Client: The target is a DUF2442 domain-containing protein from Hyphomicrobiales. Its site is a patch of strands and loops, flanked by helices, that combines hydrophobic and acidic side chains.

The target sequence is: MVLEIEDTKPVSAQCDDTHLHVELADGREVSTPLWWYPRLVAASPQARNVIELMPMGLHWPEIDEDISIASMIRGQKAPGSTPT

The starting minibinder, 88 residues long, is: SSLEERAYEVYRRLESEFGEEDPSEVYKPARFMFIYVAKLSKAPREDQEELLREILEDLRRKGFEESEPGRIILEFFRELLEEVKRAQ

A model of the two together, with the target as the first chain:
Amino acid sequence: MVLEIEDTKPVSAQCDDTHLHVELADGREVSTPLWWYPRLVAASPQARNVIELMPMGLHWPEIDEDISIASMIRGQKAPGSTPT
Amino acid sequence: SSLEERAYEVYRRLESEFGEEDPSEVYKPARFMFIYVAKLSKAPREDQEELLREILEDLRRKGFEESEPGRIILEFFRELLEEVKRAQ
């Protein structure tokens, strides 16, 4: 998939108990299950909701996790993920 | 903006070539690239060569030579350093 840079700029992100939710500048909303990301699952609810919005991706400073918008759109799970 | 556009193209290459391994393995080094590109874009022209030398040292210390995505990002900054040197 070829992604337009401005179209994949995150403008908000948050986790609930089951999903990571991201809103993009072009109005798209992308949600992926937390079980795709073992580091997010292992983190406290507070830590996984401290999220820095970066160009084309997200960074969790308290967890040292990084997730690209491209990976969310493509359905790419982190290594070691286990369905729940 | 032109520098940012070049960085985004490097990122698109990294995602295309390596994005299926670990979803964060490509983006983690790319995040540092975007941070440093933003710093370079704001730096006065006379400071850019020194800043690029510092960037390259920091990225090497962070282990960027140990992966293909990291080596590609190192080469991007090496090319920028040579461009800045030629412009002087």
């Amino acid at each position: 998939m070829v992604l337009e840079i401005e179209d994949t700029k995150p403008v908000s992100a948050q986790c609930d108990d089951t999903h990571l939710h991201v809103e993009l500048a072009d109005g798209r909303e992308v949600s992926t299950p937390l079980w795709w990301y073992p580091r997010l699952v292992a983190a406290s609810p507070q830590a996984r909701n401290v999220i820095e919005l970066m160009p084309m991706g997200l960074h969790w400073p308290e967890i040292d996790e990084d997730i690209s918008i491209a990976s969310m759109i493509r359905g790419q799970k982190a290594p070691g993920s286990t369905p729940t | 903006s032109s520098l940012e556009e070049r960085a985004y193209e490097v990122y698109r290459r990294l995602e295309s070539e390596f994005g299926e391994e670990d979803p964060s393995e490509v983006y983690k080094p790319a995040r540092f690239m975007f941070i440093y590109v933003a710093k370079l874009s704001k730096a006065p022209r006379e400071d850019q060569e020194e800043l690029l030398r510092e960037i390259l040292e920091d990225l090497r210390r962070k282990g960027f030579e140990e992966s293909e995505p990291g080596r590609i990002i190192l080469e991007f900054f090496r090319e920028l350093l040579e461009e800045v040197k030629r412009a002087q």

How do they meet?

Consultant: Every structure and effect here is a prediction, with no binding measurements behind it. From binder helix 1, Y8 and Y11 rest on target M56, and E15 forms a salt bridge with target R74. From helix 2, Y27, F34 and I35 cover the target's M54 to G57 stretch, while K28 and R31 pair with target D66. This design is the first template, meaning the best so far, on which each mutant is built.

Client: What does G19H/R31Q do?

Consultant: It is predicted to be strongly deleterious, and no reliable complex emerges. Binder R31 lies against target M54, hydrogen-bonds to target H59 and pairs with target D66. A shorter, neutral glutamine cannot supply that salt bridge, although replacing the flexible G19 may also contribute.

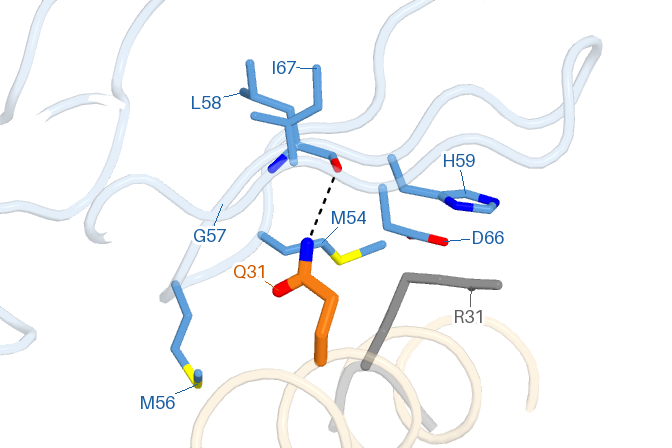
R31Q is shown near target M54, H59 and D66, with the old side chain gray, the new one orange and target residues blue. Dashes in these pictures mark polar contacts in a single prediction; the text counts only contacts that most of the models share.

Client: How about G19Y/K28S?

Consultant: The predicted effect is negative. Binder Y19 still hydrogen-bonds to target Q76. S28 hydrogen-bonds to target D66, but gives up the lysine's salt bridge there and its bond to the target D64 backbone. Lost charge and reach are a plausible cause, though the mutations are not separated.

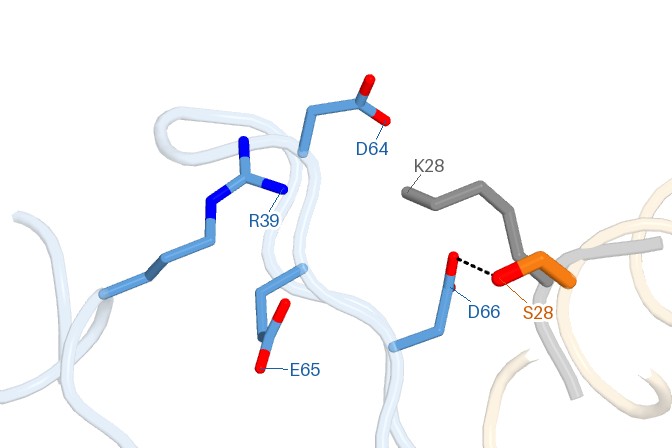
K28S is shown with target R39, D64 and D66.

Client: And I35T alone?

Consultant: This mutation is predicted to be beneficial, and the mutant becomes the template. The isoleucine in binder helix 2 leans on target M54, whereas the smaller, more polar threonine only grazes it. That hydrophobic contact seems dispensable, but the contacts do not explain the gain.

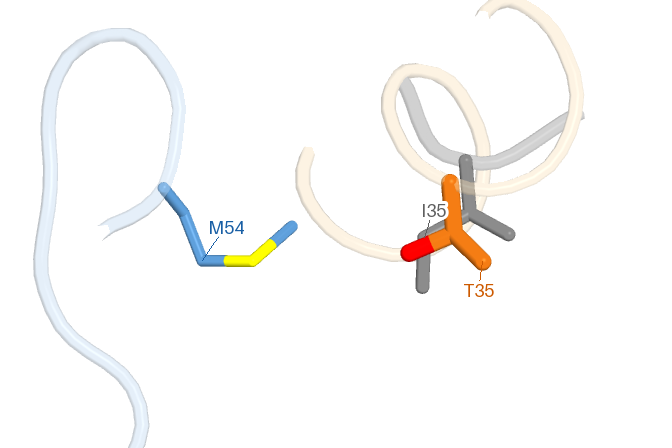
I35T is shown beside target M54.

Client: What happens with Y8V/P23N/R31Y?

Consultant: The combination is predicted to be deleterious. Binder V8 keeps target I5 and M56 but loses P55, and N23 adds a hydrogen bond to target S68. Y31 still covers target M54 and H59, without the arginine's hydrogen bond or salt bridge, which suggests that bulk alone is not enough there.

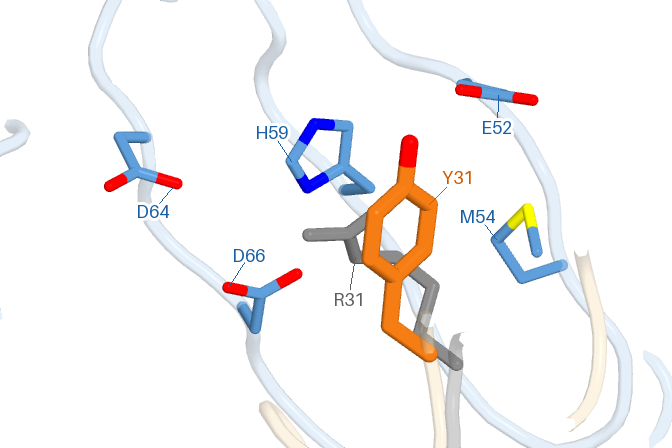
R31Y is shown among target M54, H59, D64 and D66.

Client: What about Y27D/R31G/F34I?

Consultant: It is predicted to be severely damaging, leaving no dependable placement for the binder. Binder Y27 normally hydrogen-bonds to the backbone of target P55 and G57. Aspartate removes its ring and brings negative charge toward target D66, just as R31G removes a positive partner. With F34 also changed, the blame cannot be divided.

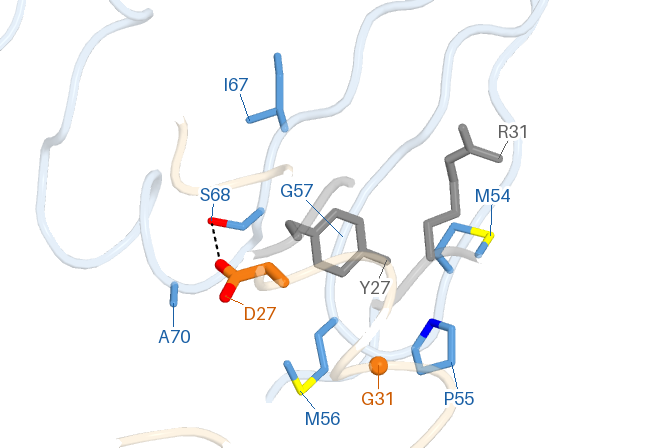
Y27D/R31G is shown with target M54, P55, M56, G57 and S68.

Client: How does Y11H/F34Y fare?

Consultant: Its predicted effect is strongly negative. Binder H11 and Y34 keep the original contacts with target M56 and P55, respectively. Elsewhere, however, binder Y27 and K28 lose their hydrogen bonds to the target backbone. The altered rings may shift how the helices sit.

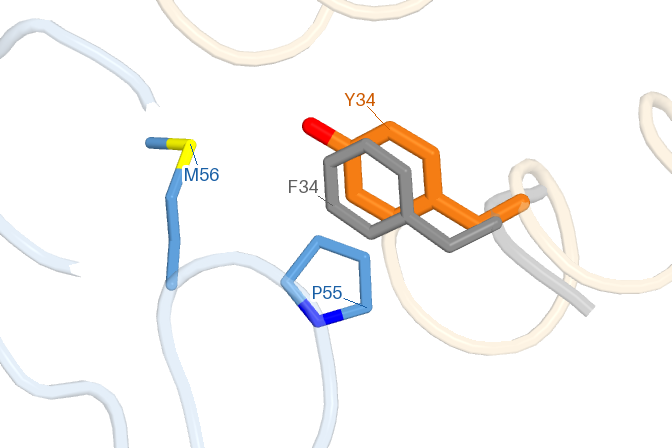
F34Y is shown next to target P55 and M56.

Client: And E20K/F34L?

Consultant: This pair is predicted to be damaging. Binder E20 touches target R74 and makes a backbone hydrogen bond to target Q76, while K20 merely brushes Q76. A lysine may be unwelcome near that arginine. Binder L34 still meets target P55, though perhaps less snugly than a flat aromatic ring.

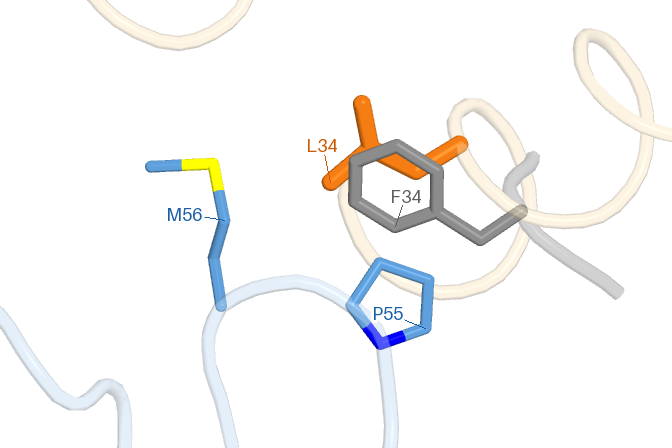
F34L is shown against target P55 and M56.

Client: What comes of E20L/P23T/R31A?

Consultant: A large negative effect is predicted, and the binding arrangement becomes uncertain. Alanine cannot reproduce binder R31's contacts with target M54, H59 and D66. The other mutations alter binder residues that meet target Q76, so both areas may suffer.

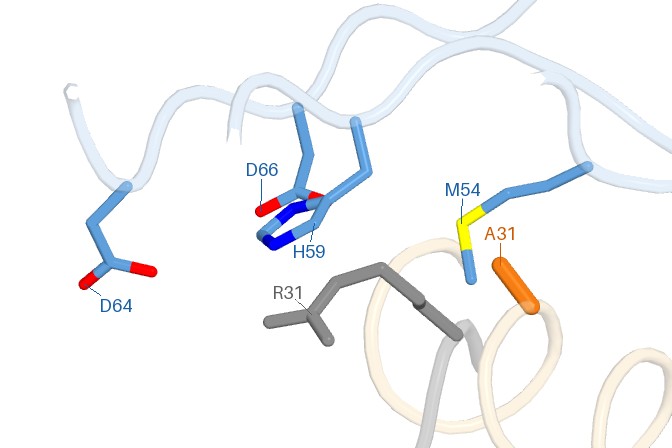
R31A is shown with target M54, H59, D64 and D66.

Client: What is the prediction for E15K/E20P/Y27E?

Consultant: This mutant is predicted to be highly deleterious, with no trustworthy complex to inspect. Binder K15 would face target R74 with a like charge, proline could distort the end of helix 1, and E27 would replace a well-packed ring with an acid near target D66. Any of these could be responsible.

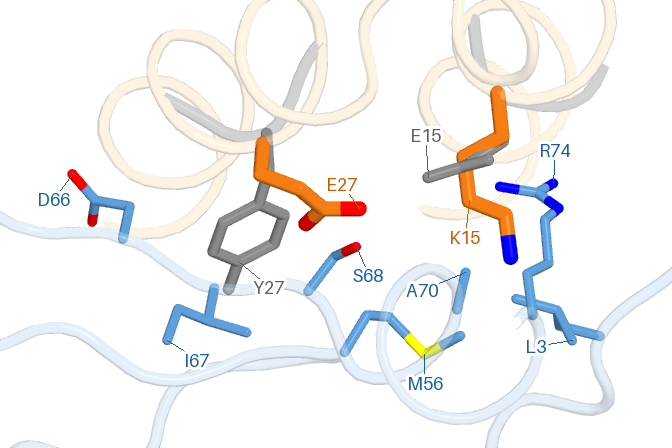
Y27E/E15K is shown laid onto the template's pose, near target M56, D66, S68 and R74.

Client: How about R12K/R31A/F34N?

Consultant: The predicted effect is sharply negative, and the binder finds no convincing position. R31A again removes a salt bridge to target D66, and F34N puts a small polar group where a ring covers target P55. These look costlier than exchanging binder R12, beside target I5, for another basic residue, but that is an inference.

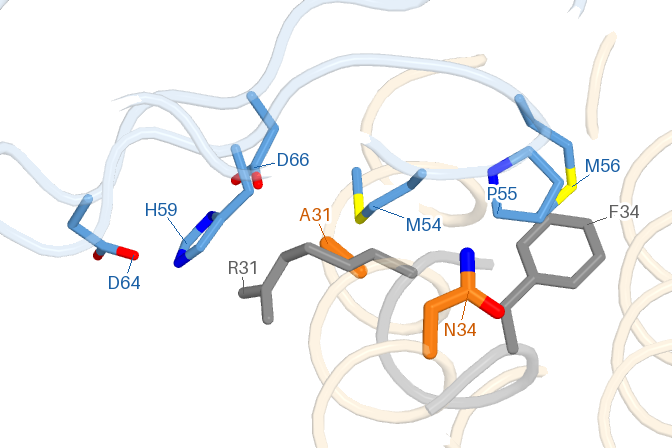
R31A/F34N is shown with target M54, P55, H59 and D66.

Client: What does Y8I/R12K do?

Consultant: It is predicted to be advantageous, so both mutations join I35T in the template. In helix 1, Y8 touches target I5, P55 and M56, whereas I8 rests on I5 alone. K12 leaves target I5 and only skims M56, while binder E15 gains packing against target R74. Smaller side chains may let the helix settle better, but neither mutation can be credited alone.

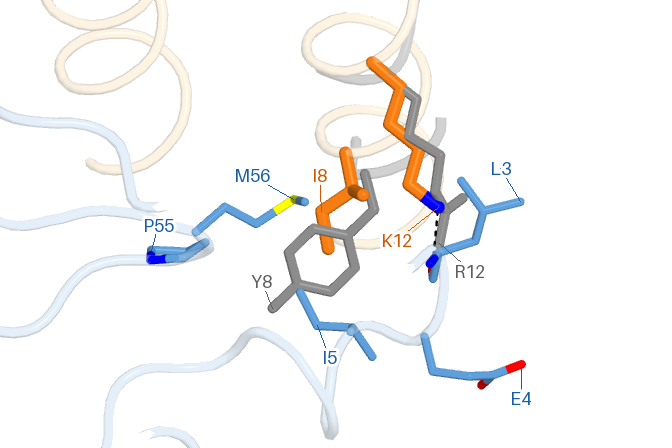
Y8I/R12K is shown near target I5, P55 and M56.

Client: And E4D/G19L/K28H?

Consultant: That set is predicted to be very damaging. Binder H28 hydrogen-bonds to target D66 but lacks the lysine's salt bridges to target D64 and D66. With L19, the backbone hydrogen bonds from binder positions 19 and 20 to target Q76 both disappear. Those losses probably matter more than D4 giving up a faint contact with target P55.

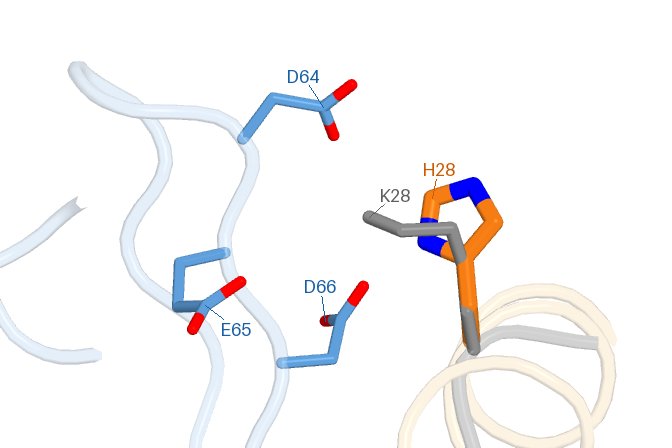
K28H is shown beside target D64, E65 and D66.

Client: What about K28T/F34M?

Consultant: The mutant is predicted to be deleterious. Like serine, binder T28 offers target D66 a hydrogen bond without a charge. M34 contacts target M56 instead of P55. Binder Y27 also trades its backbone partner P55 for target L58, and R31 loses a salt bridge to target D64. Poorer pairing with the acidic patch is a likely contributor.

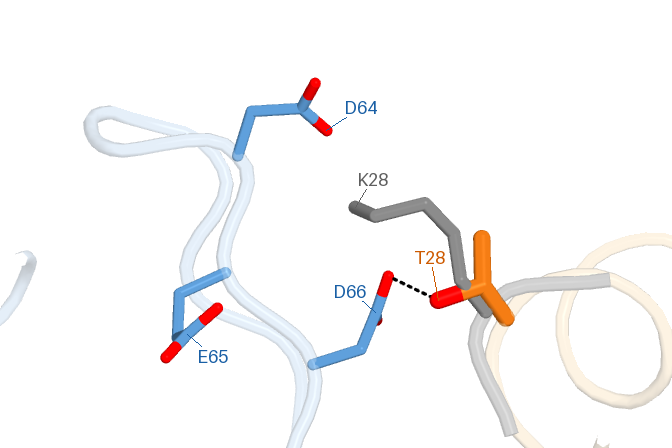
K28T is shown with target D64, E65 and D66.

Client: How does Y11F/E20G/Y27W turn out?

Consultant: Its predicted effect is strongly negative. Binder F11 stays on target M56, while G20 has little contact with target Q76. W27 packs broadly, but bonds to the backbone of target L58 in place of P55 and G57. Extra ring area may not make up for the tyrosine's precisely placed hydroxyl, though the other mutations cloud that reading.

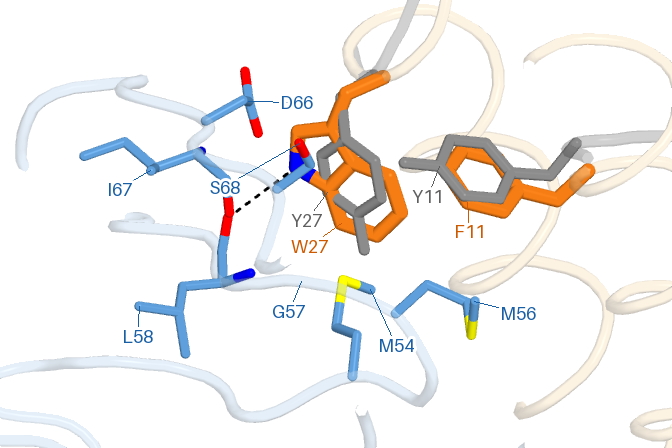
Y27W/Y11F is shown among target M54, M56, G57 and L58.

Client: What happens with E4D/I8V/Y11H?

Consultant: It is predicted to be severely deleterious. Binder D4 has no stable target partner, V8 touches target I5 and M56, and H11 remains on M56. Despite some new contacts elsewhere, binder Y27 loses its bond to target G57, and K28 its salt bridge to target D66. Both mutants containing Y11H disturb these residues, hinting that Y11 helps position helix 2.

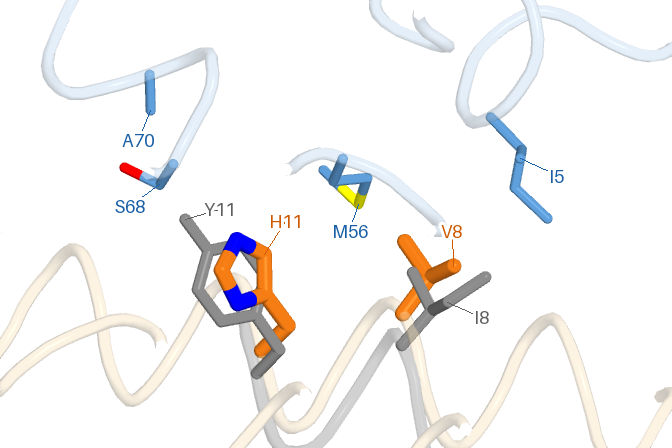
I8V/Y11H is shown near target I5, M56, S68 and A70.

Client: And E15F/Y27I/T35W?

Consultant: Together they are predicted to be highly damaging. Binder F15 lies against target I5, A70 and R74 but cannot form a salt bridge, although binder E20 picks one up with R74. I27 loses the tyrosine's hydrogen bonds to the target backbone, and W35 hardly reaches target E52. Hydrophobic contact seems a poor substitute for these polar links.

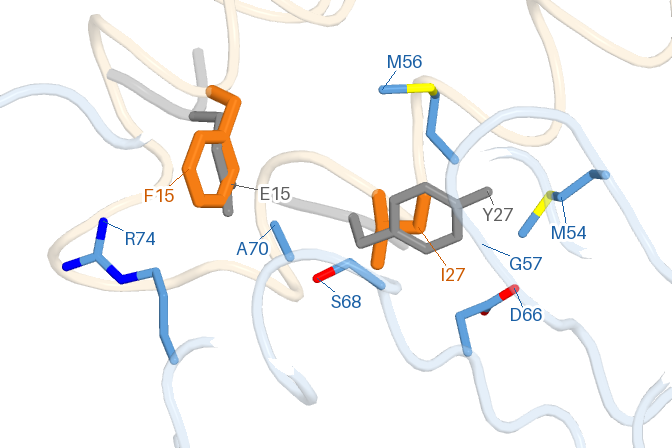
Y27I/E15F is shown with target M54, D66, S68, A70 and R74.

Client: What does K28R do alone?

Consultant: It is predicted to be neutral, so the template keeps K28. Arginine makes the same salt bridges to target D64 and D66 and the same bond to the D64 backbone, and also sits near the like charge of target R39. Either long, positive side chain appears to serve.

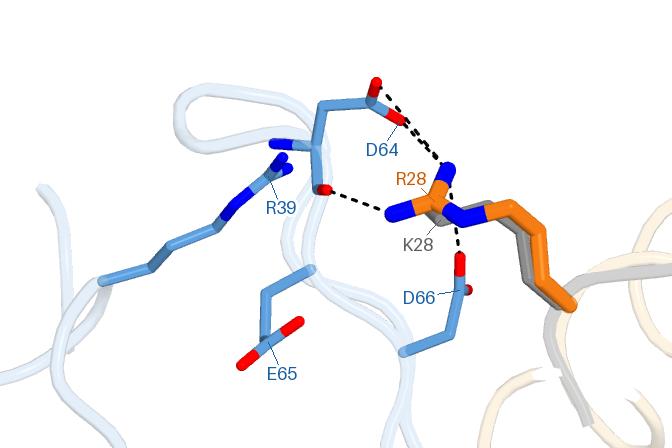
K28R is shown beside target R39, D64 and D66.

Client: How about E4L/E15D/E20G?

Consultant: The predicted effect is positive, and all three mutations are carried forward. Binder L4 settles against target P55, which the glutamate scarcely reaches. D15 keeps the salt bridge to target R74 with less packing, and G20 keeps the backbone hydrogen bond to target Q76. The added hydrophobic contact is a plausible source of the gain, but no mutant isolates it.

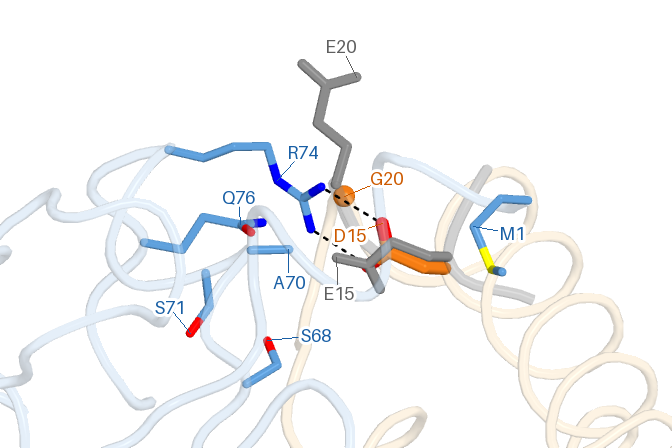
E15D/E20G is shown near target A70, R74 and Q76.

Client: Which design is best overall?

Consultant: The one carrying E4L/Y8I/R12K/E15D/E20G/I35T. It is predicted to be far better than the starting design, and its interface is modelled with confidence.

Its sequence is: SSLLERAIEVYKRLDSEFGGEDPSEVYKPARFMFTYVAKLSKAPREDQEELLREILEDLRRKGFEESEPGRIILEFFRELLEEVKRAQ

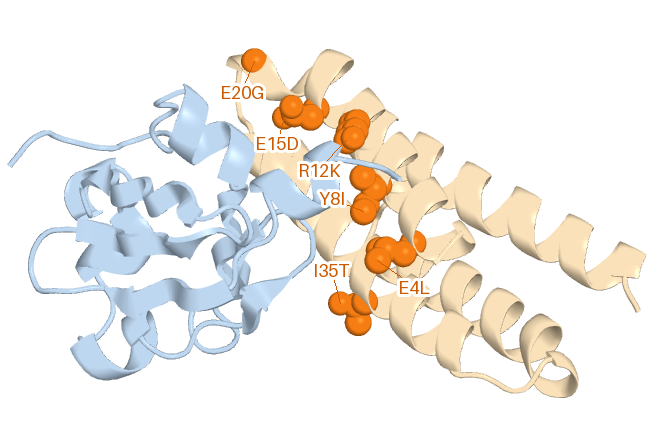
The whole final complex is shown with the target pale blue, the binder pale orange and the side chains that differ from the start as orange spheres.

Client: What does this target want from a binder?

Consultant: The predictions favor an interface centered on binder helix 2. That means tyrosine at 27, to cover target M56 and hydrogen-bond to the neighboring backbone, and phenylalanine at 34 against target P55. The target's D64 and D66 call for lysine or arginine at 28 and arginine at 31, which also engages target M54 and H59. At 35, threonine is preferred to isoleucine.

In helix 1, they favor leucine at 4, isoleucine at 8 and tyrosine at 11 around target I5, P55 and M56, plus an acid at 15 for target R74. Positions 19 and 20 meet target Q76 through backbone hydrogen bonds, for which glycine suffices.

They disfavor short or neutral residues at 28 and 31, replacements for Y27 or F34, histidine at 11, bulk at 19 and positive charge facing target R74. Most of these preferences are inferred from combined mutations, so the overall pattern is firmer than any single assignment.